The target is the sporulation protein YabP, from Bacillaceae.

Target sequence: MDSTGGKTVEHDVTMRGRKVIEITGVKQVESFDSEEFLLETVMGFLSIRGQNLQMKNLDVDKGVVSIKGKVYDLVYVDEHGGDKAKGLFSKLFK

Starting binder: NDEFDMEGLSEEERRRHNKIGFRILLELLKEHGVPLVLKNKSDIYSLKRFVRRHAGEISRREFRLIMNFLKFLFRMMFGEEQ

Structure prediction before any mutation:
């Protein structure tokens, strides 16, 4: 493996035809199901909500996630209640 | 025994258990410095093998949660019924 870790700091979100979303600058997928993805990105945590969401591709070495489905919203969530990742996780499990 | 039957759960409960299984998997991967890469079916087979290799580091319930999550993940990514 020749990756030197998160070598890209570019975070892009590209949506094509409201069917496919490609996201770069991804550090990790924190949780996901068919209605929501929670991603840790180099620009903060990103929540993607939708319907019939499917992961097409994930490569944390390249920092890329590809998701297929109908997207309702994308929300960046940072610094809520002191523990951003924990707070987001709590909302997802409620 | 701590038998946990996914068949008796609502869809909401099943999704919650899959999220827990994924979290346990992520923690195990992090402890061993293994990056999460999911491009094809062999990547999921490799994850199953990794989890089995390290099954002694987690409870039997945690192991089943991960394996149920991996079944869900396979279906989600590849659209296969089984």

Every structure and binding effect described here is predicted by computation, not measured.

## Round 1: positions 26 and 73

Is swapping the binder's leucine 26 to methionine and leucine 73 to phenylalanine expected to increase affinity? No, a decrease is expected, so the starting design remains the running best.

Met26, in helix 1, meets the target's Val29, which leucine only grazed. Phe73, in helix 3, keeps target Phe32 and adds Met55. However, binder Met76 loses target Phe37, and binder Met77 trades Met55 for Lys56. The larger ring may crowd its neighbours, though either swap could be responsible.

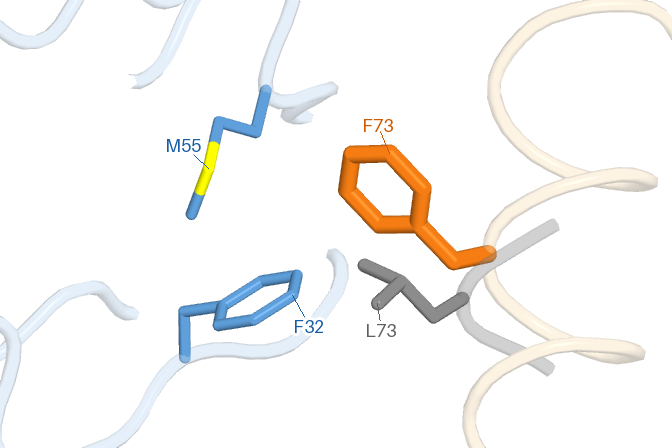
Leucine 73 to phenylalanine beside target Phe32 and Met55, with the old side chain gray, the new one orange and target residues blue. Throughout, dashed lines are the polar contacts of just the one model drawn; the discussion ignores those that don't recur across predictions.

## Round 2: positions 36 and 39

Are leucine 36 to methionine and lysine 39 to proline together a gain, a loss or neutral? A large predicted loss.

In the running best, these loop residues lie along the target: Leu36 touches Leu58 and shares a backbone hydrogen bond with Val60, while Lys39 forms a salt bridge with Asp59. The variant cannot be placed reliably. Proline removes the charge and restricts the backbone, which may spoil this pairing, but its effect is not isolated.

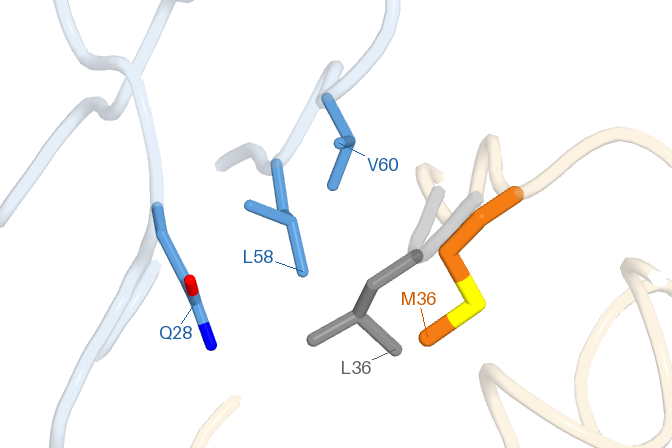
Leucine 36 to methionine near target Gln28, Leu58 and Val60.

## Round 3: position 18

Does asparagine 18 to tyrosine strengthen the binder's hold? No, predicted binding stays roughly where it was, and the swap is dropped.

Neither side chain at this helix 1 position touches the target consistently. Binder Met76 loses target Phe37, at no apparent cost.

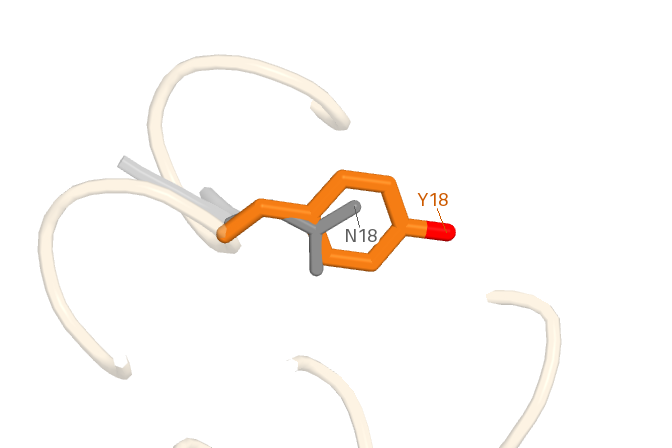
Asparagine 18 to tyrosine, with no target residue close enough to draw.

## Round 4: position 22

Is phenylalanine 22 to tyrosine expected to raise affinity? Yes, a large increase is expected, making this the running best.

Phe22, in helix 1, rests against the target's Val29 and Phe32. Tyrosine keeps those contacts, adds Glu30 and Ser31, and hydrogen-bonds to the Val29 backbone. Its hydroxyl probably anchors the ring by satisfying an exposed backbone group on this strand.

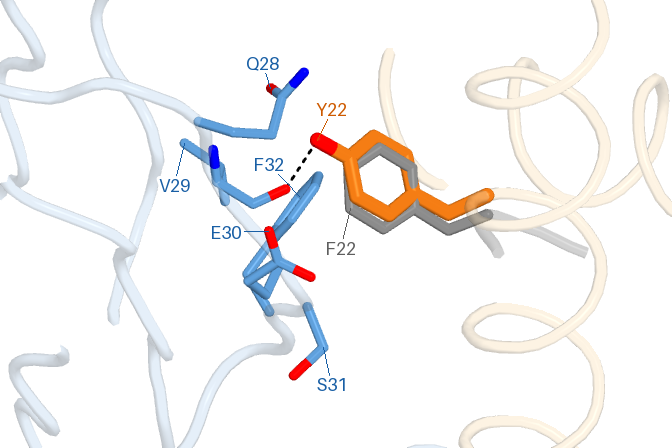
Phenylalanine 22 to tyrosine beside target Gln28 through Phe32.

## Round 5: position 22

How does tyrosine 22 to proline rate: gain, loss or neutral? A large loss is predicted, so tyrosine stays.

No dependable bound arrangement emerges. Proline offers neither the aromatic ring nor the hydroxyl that engaged target Val29 through Phe32, and it probably distorts helix 1 too.

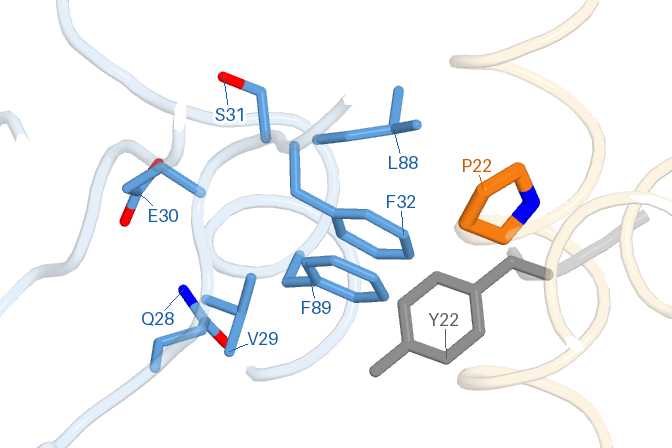
Tyrosine 22 to proline near target Gln28 through Phe32, Leu88 and Phe89.

## Round 6: positions 23 and 36

Do arginine 23 to phenylalanine and leucine 36 to valine tighten binding? No, modelled binding gets much weaker, and both are dropped.

Position 23, in helix 1, moves from target Phe93 to Gln28 and Glu30. The shorter Val36 keeps its backbone bond to target Val60 but no longer reaches Leu58. The binder shifts, breaking salt bridges from its Arg15 and Lys19 to target Glu35 and Asp33, though Lys19 finds Glu30 instead. Either swap could drive the shift.

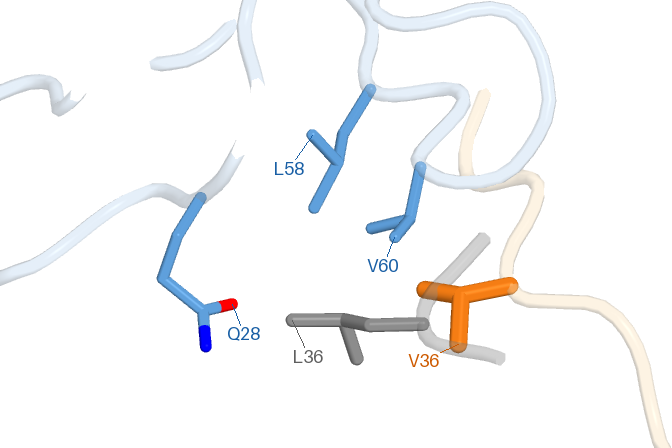
Leucine 36 to valine near target Gln28, Leu58 and Val60.

## Round 7: position 23

Should arginine 23 to glutamine increase affinity? No, a decrease is expected, so arginine stays.

Glutamine touches target Phe89 in place of Phe93, which explains little. Both replacements tried here remove a positive charge, which may matter near the target's acidic Glu30.

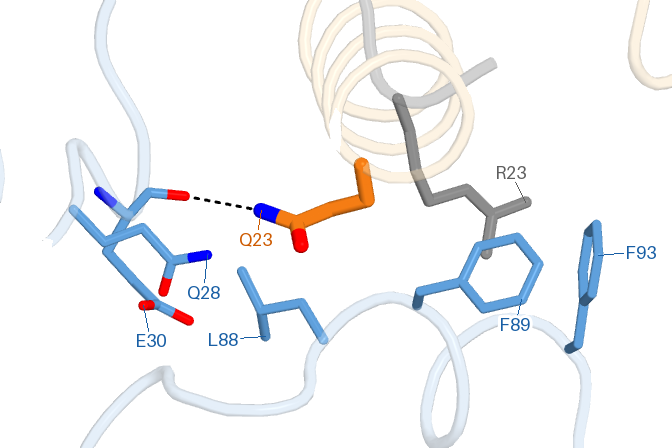
Arginine 23 to glutamine near target Gln28, Glu30, Phe89 and Phe93.

## Round 8: positions 3 and 39

Do glutamate 3 to tyrosine and lysine 39 to tyrosine amount to a gain, a loss or no change? A predicted gain, and both enter the running best.

Position 3, in helix 1, makes no lasting target contact either way. Lys39 paired with target Asp59 but sat near the like-charged Lys62. Tyr39 lies against Asn57 and Asp59 and hydrogen-bonds to the latter. Broader contact without repulsion may outweigh the lost salt bridge and a lost bond from binder Met76's backbone to target Gln54, although the swaps share the credit.

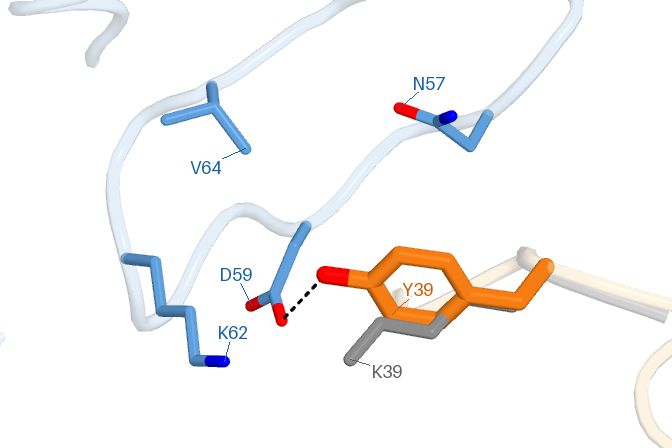
Lysine 39 to tyrosine beside target Asn57, Asp59, Lys62 and Val64.

## Round 9: position 44

Does isoleucine 44 to valine strengthen the grip? No, predicted binding holds about level, and isoleucine stays.

This helix 2 position has no regular target partner before or after, so trimming it probably goes unnoticed at the interface.

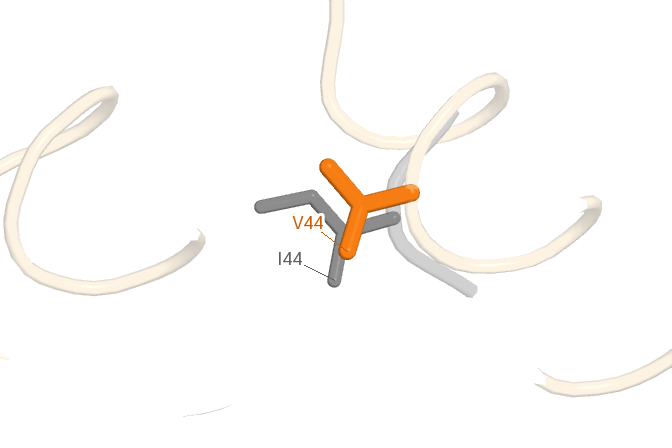
Isoleucine 44 to valine, with no target residue within drawing distance.

## Round 10: positions 22 and 39

Are tyrosine 22 to phenylalanine and tyrosine 39 to lysine expected to improve affinity? No, a large decrease is expected, so both tyrosines stay.

Phe22 still covers target Val29 through Phe32 but cannot hydrogen-bond to the backbone. Lys39 regains its salt bridge to target Asp59, along with its proximity to Lys62. Binder Leu36 and Phe72 also lose side-chain contact with target Val60 and Asp33, respectively. Round 4 suggests that the missing hydroxyl at 22 accounts for part of the drop.

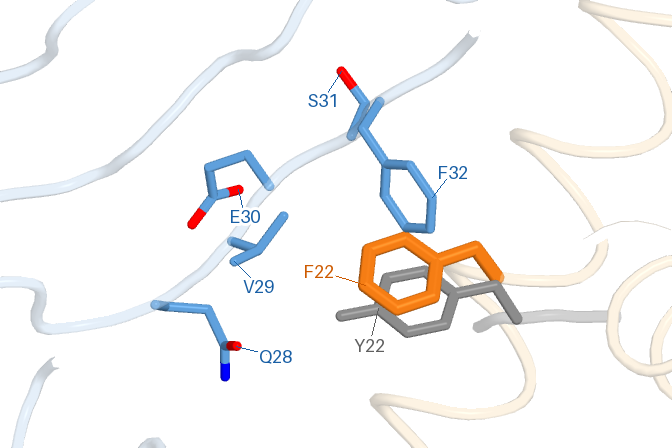
Tyrosine 22 to phenylalanine beside target Gln28 through Phe32.

## Round 11: positions 25 and 70

Is the variant with leucine 25 to phenylalanine and leucine 70 to phenylalanine a gain, a loss or neutral? A predicted gain, and it becomes the running best.

Neither position, in helices 1 and 3 respectively, steadily touches the target before or after. Binder Met76, however, gains a backbone-to-backbone hydrogen bond with target Met55. The rings may adjust the binder's internal packing and so reposition helix 3, but neither is tested alone.

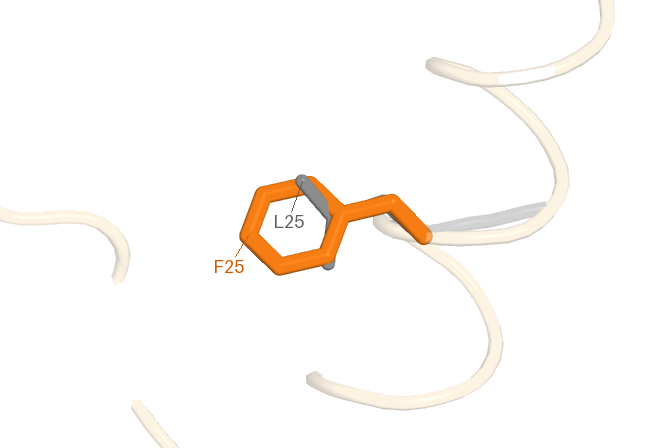
Leucine 25 to phenylalanine, with the old binder overlaid on the new pose and no target residue near enough to draw.

## Round 12: position 16

Does arginine 16 to tyrosine make the binder hold more firmly? No, computed binding is about unchanged, and arginine is kept.

This helix 1 position exchanges target Lys94 for Phe93. Both lie at the end of the target chain, where one contact seems as good as the other.

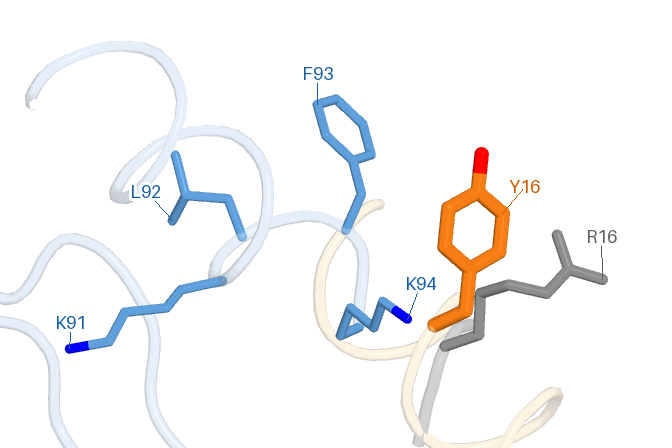
Arginine 16 to tyrosine near target Lys91 through Lys94.

## Round 13: position 39

Is tyrosine 39 to tryptophan expected to boost affinity? No, little change is expected, so tyrosine remains.

Tryptophan preserves the contacts with target Asn57 and Asp59, including the hydrogen bond, and also reaches Val64. Binder Leu38 meanwhile loses its side-chain contact with target Leu58, perhaps cancelling any benefit.

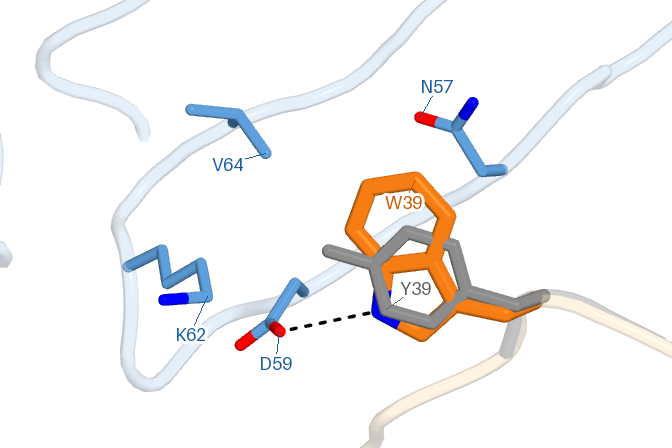
Tyrosine 39 to tryptophan beside target Asn57, Asp59, Lys62 and Val64.

## Round 14: positions 72 and 76

Would phenylalanine 72 to leucine with methionine 76 to proline be a gain, a loss or neutral? A large predicted loss, and neither is kept.

Phe72 and Met76 cover the target's Phe32 and Asp33, with Met76 also reaching Ser34, Phe37 and the Met55 backbone. Both replacements lose steady contact, and the binder shifts. Smaller side chains probably leave this patch uncovered, and proline may disrupt helix 3.

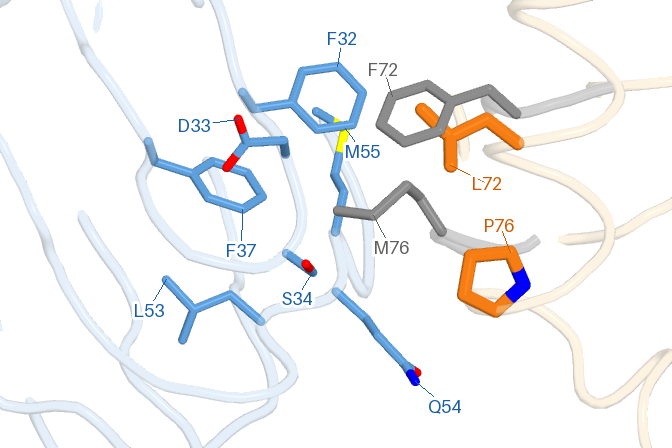
Methionine 76 to proline and phenylalanine 72 to leucine near target Phe32, Asp33, Phe37 and Met55.

## Round 15: positions 39 and 69

Do tyrosine 39 to phenylalanine and phenylalanine 69 to leucine strengthen binding? No, predicted binding becomes much weaker, and the running best stands.

The variant's placement is too uncertain to read contacts from. Phe39 lacks the hydroxyl to bond with target Asp59, while Leu69 removes a helix 3 ring that leaned on target Phe32. Either or both may matter.

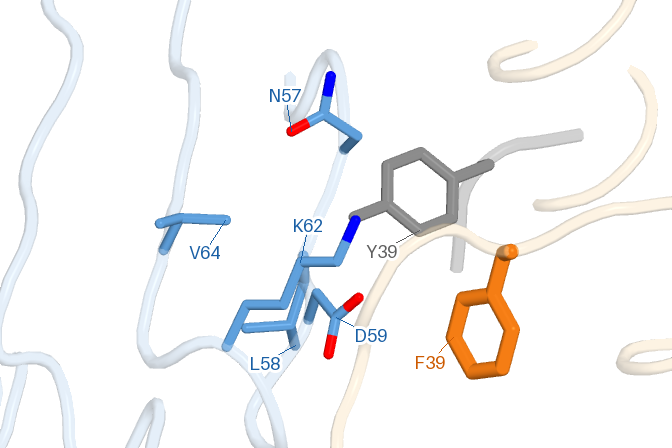
Tyrosine 39 to phenylalanine, overlaid on the earlier design's pose near target Asn57, Asp59 and Lys62.

## Round 16: positions 15 and 19

Are arginine 15 to tryptophan and lysine 19 to histidine expected to increase affinity? No, essentially no change is expected, and both are set aside.

Helix 1 gives up salt bridges to target Glu35 and Asp33. In exchange, Trp15 hydrogen-bonds to Asp33 and touches Leu88, Lys91 and Leu92, while His19 meets Ser31 and Leu92. The new contacts apparently balance the lost charge pairs.

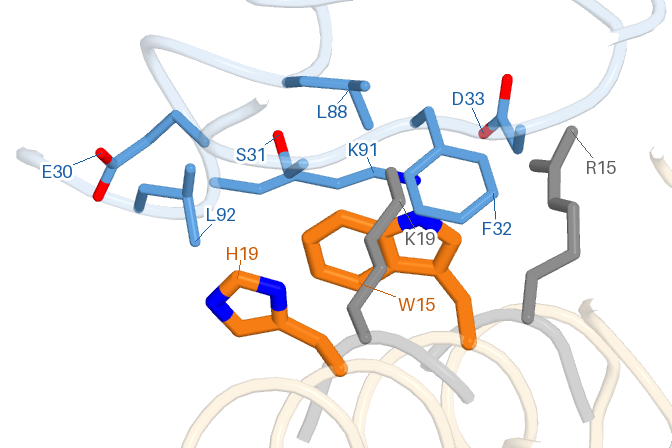
Arginine 15 to tryptophan and lysine 19 to histidine near target Ser31, Asp33, Leu88, Lys91 and Leu92.

## What YabP wants from a binder

The best design overall comes from round 11 and carries Tyr3, Tyr22, Phe25, Tyr39 and Phe70. It is predicted to bind far better than the start, with a confidently modelled interface.

Final binder: NDYFDMEGLSEEERRRHNKIGYRIFLELLKEHGVPLVLYNKSDIYSLKRFVRRHAGEISRREFRLIMNFFKFLFRMMFGEEQ

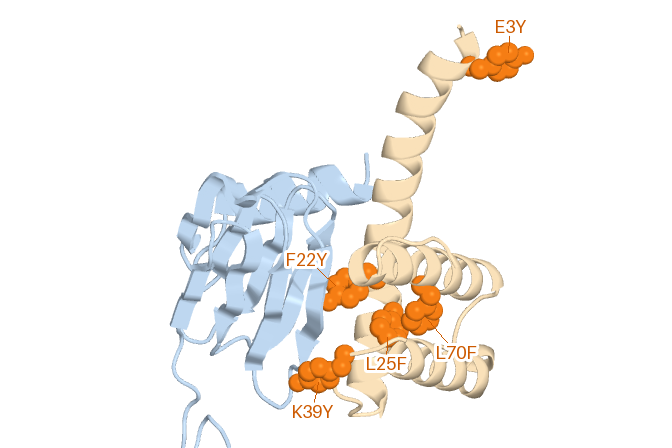
The final complex, with the target pale blue, the binder pale orange and side chains that differ from the start as orange spheres.

In helix 1, the predictions most clearly favor tyrosine at 22, with its ring against target Val29 through Phe32 and its hydrogen bond to the Val29 backbone. They also favor arginine at 23, which forms a salt bridge with target Glu30 in the final model. Positions 15, 16 and 19 are more tolerant.

In the loop, they favor Leu36 and Leu38 pairing with the backbone of target Val60 and Leu58, and an aromatic hydrogen-bond donor at 39, tyrosine or tryptophan, facing Asp59. In helix 3, they favor hydrophobic Phe69, Phe72, Leu73 and Met76 around target Phe32, with Met77 against Met55. Phenylalanines at 25 and 70, as a pair, seem to help indirectly.

The predictions argue against proline at these contact sites, removing the tyrosine hydroxyls, and shrinking the hydrophobic anchors, though much of that evidence comes from paired swaps. Extra bulk or extra contacts alone do not reliably improve predicted binding.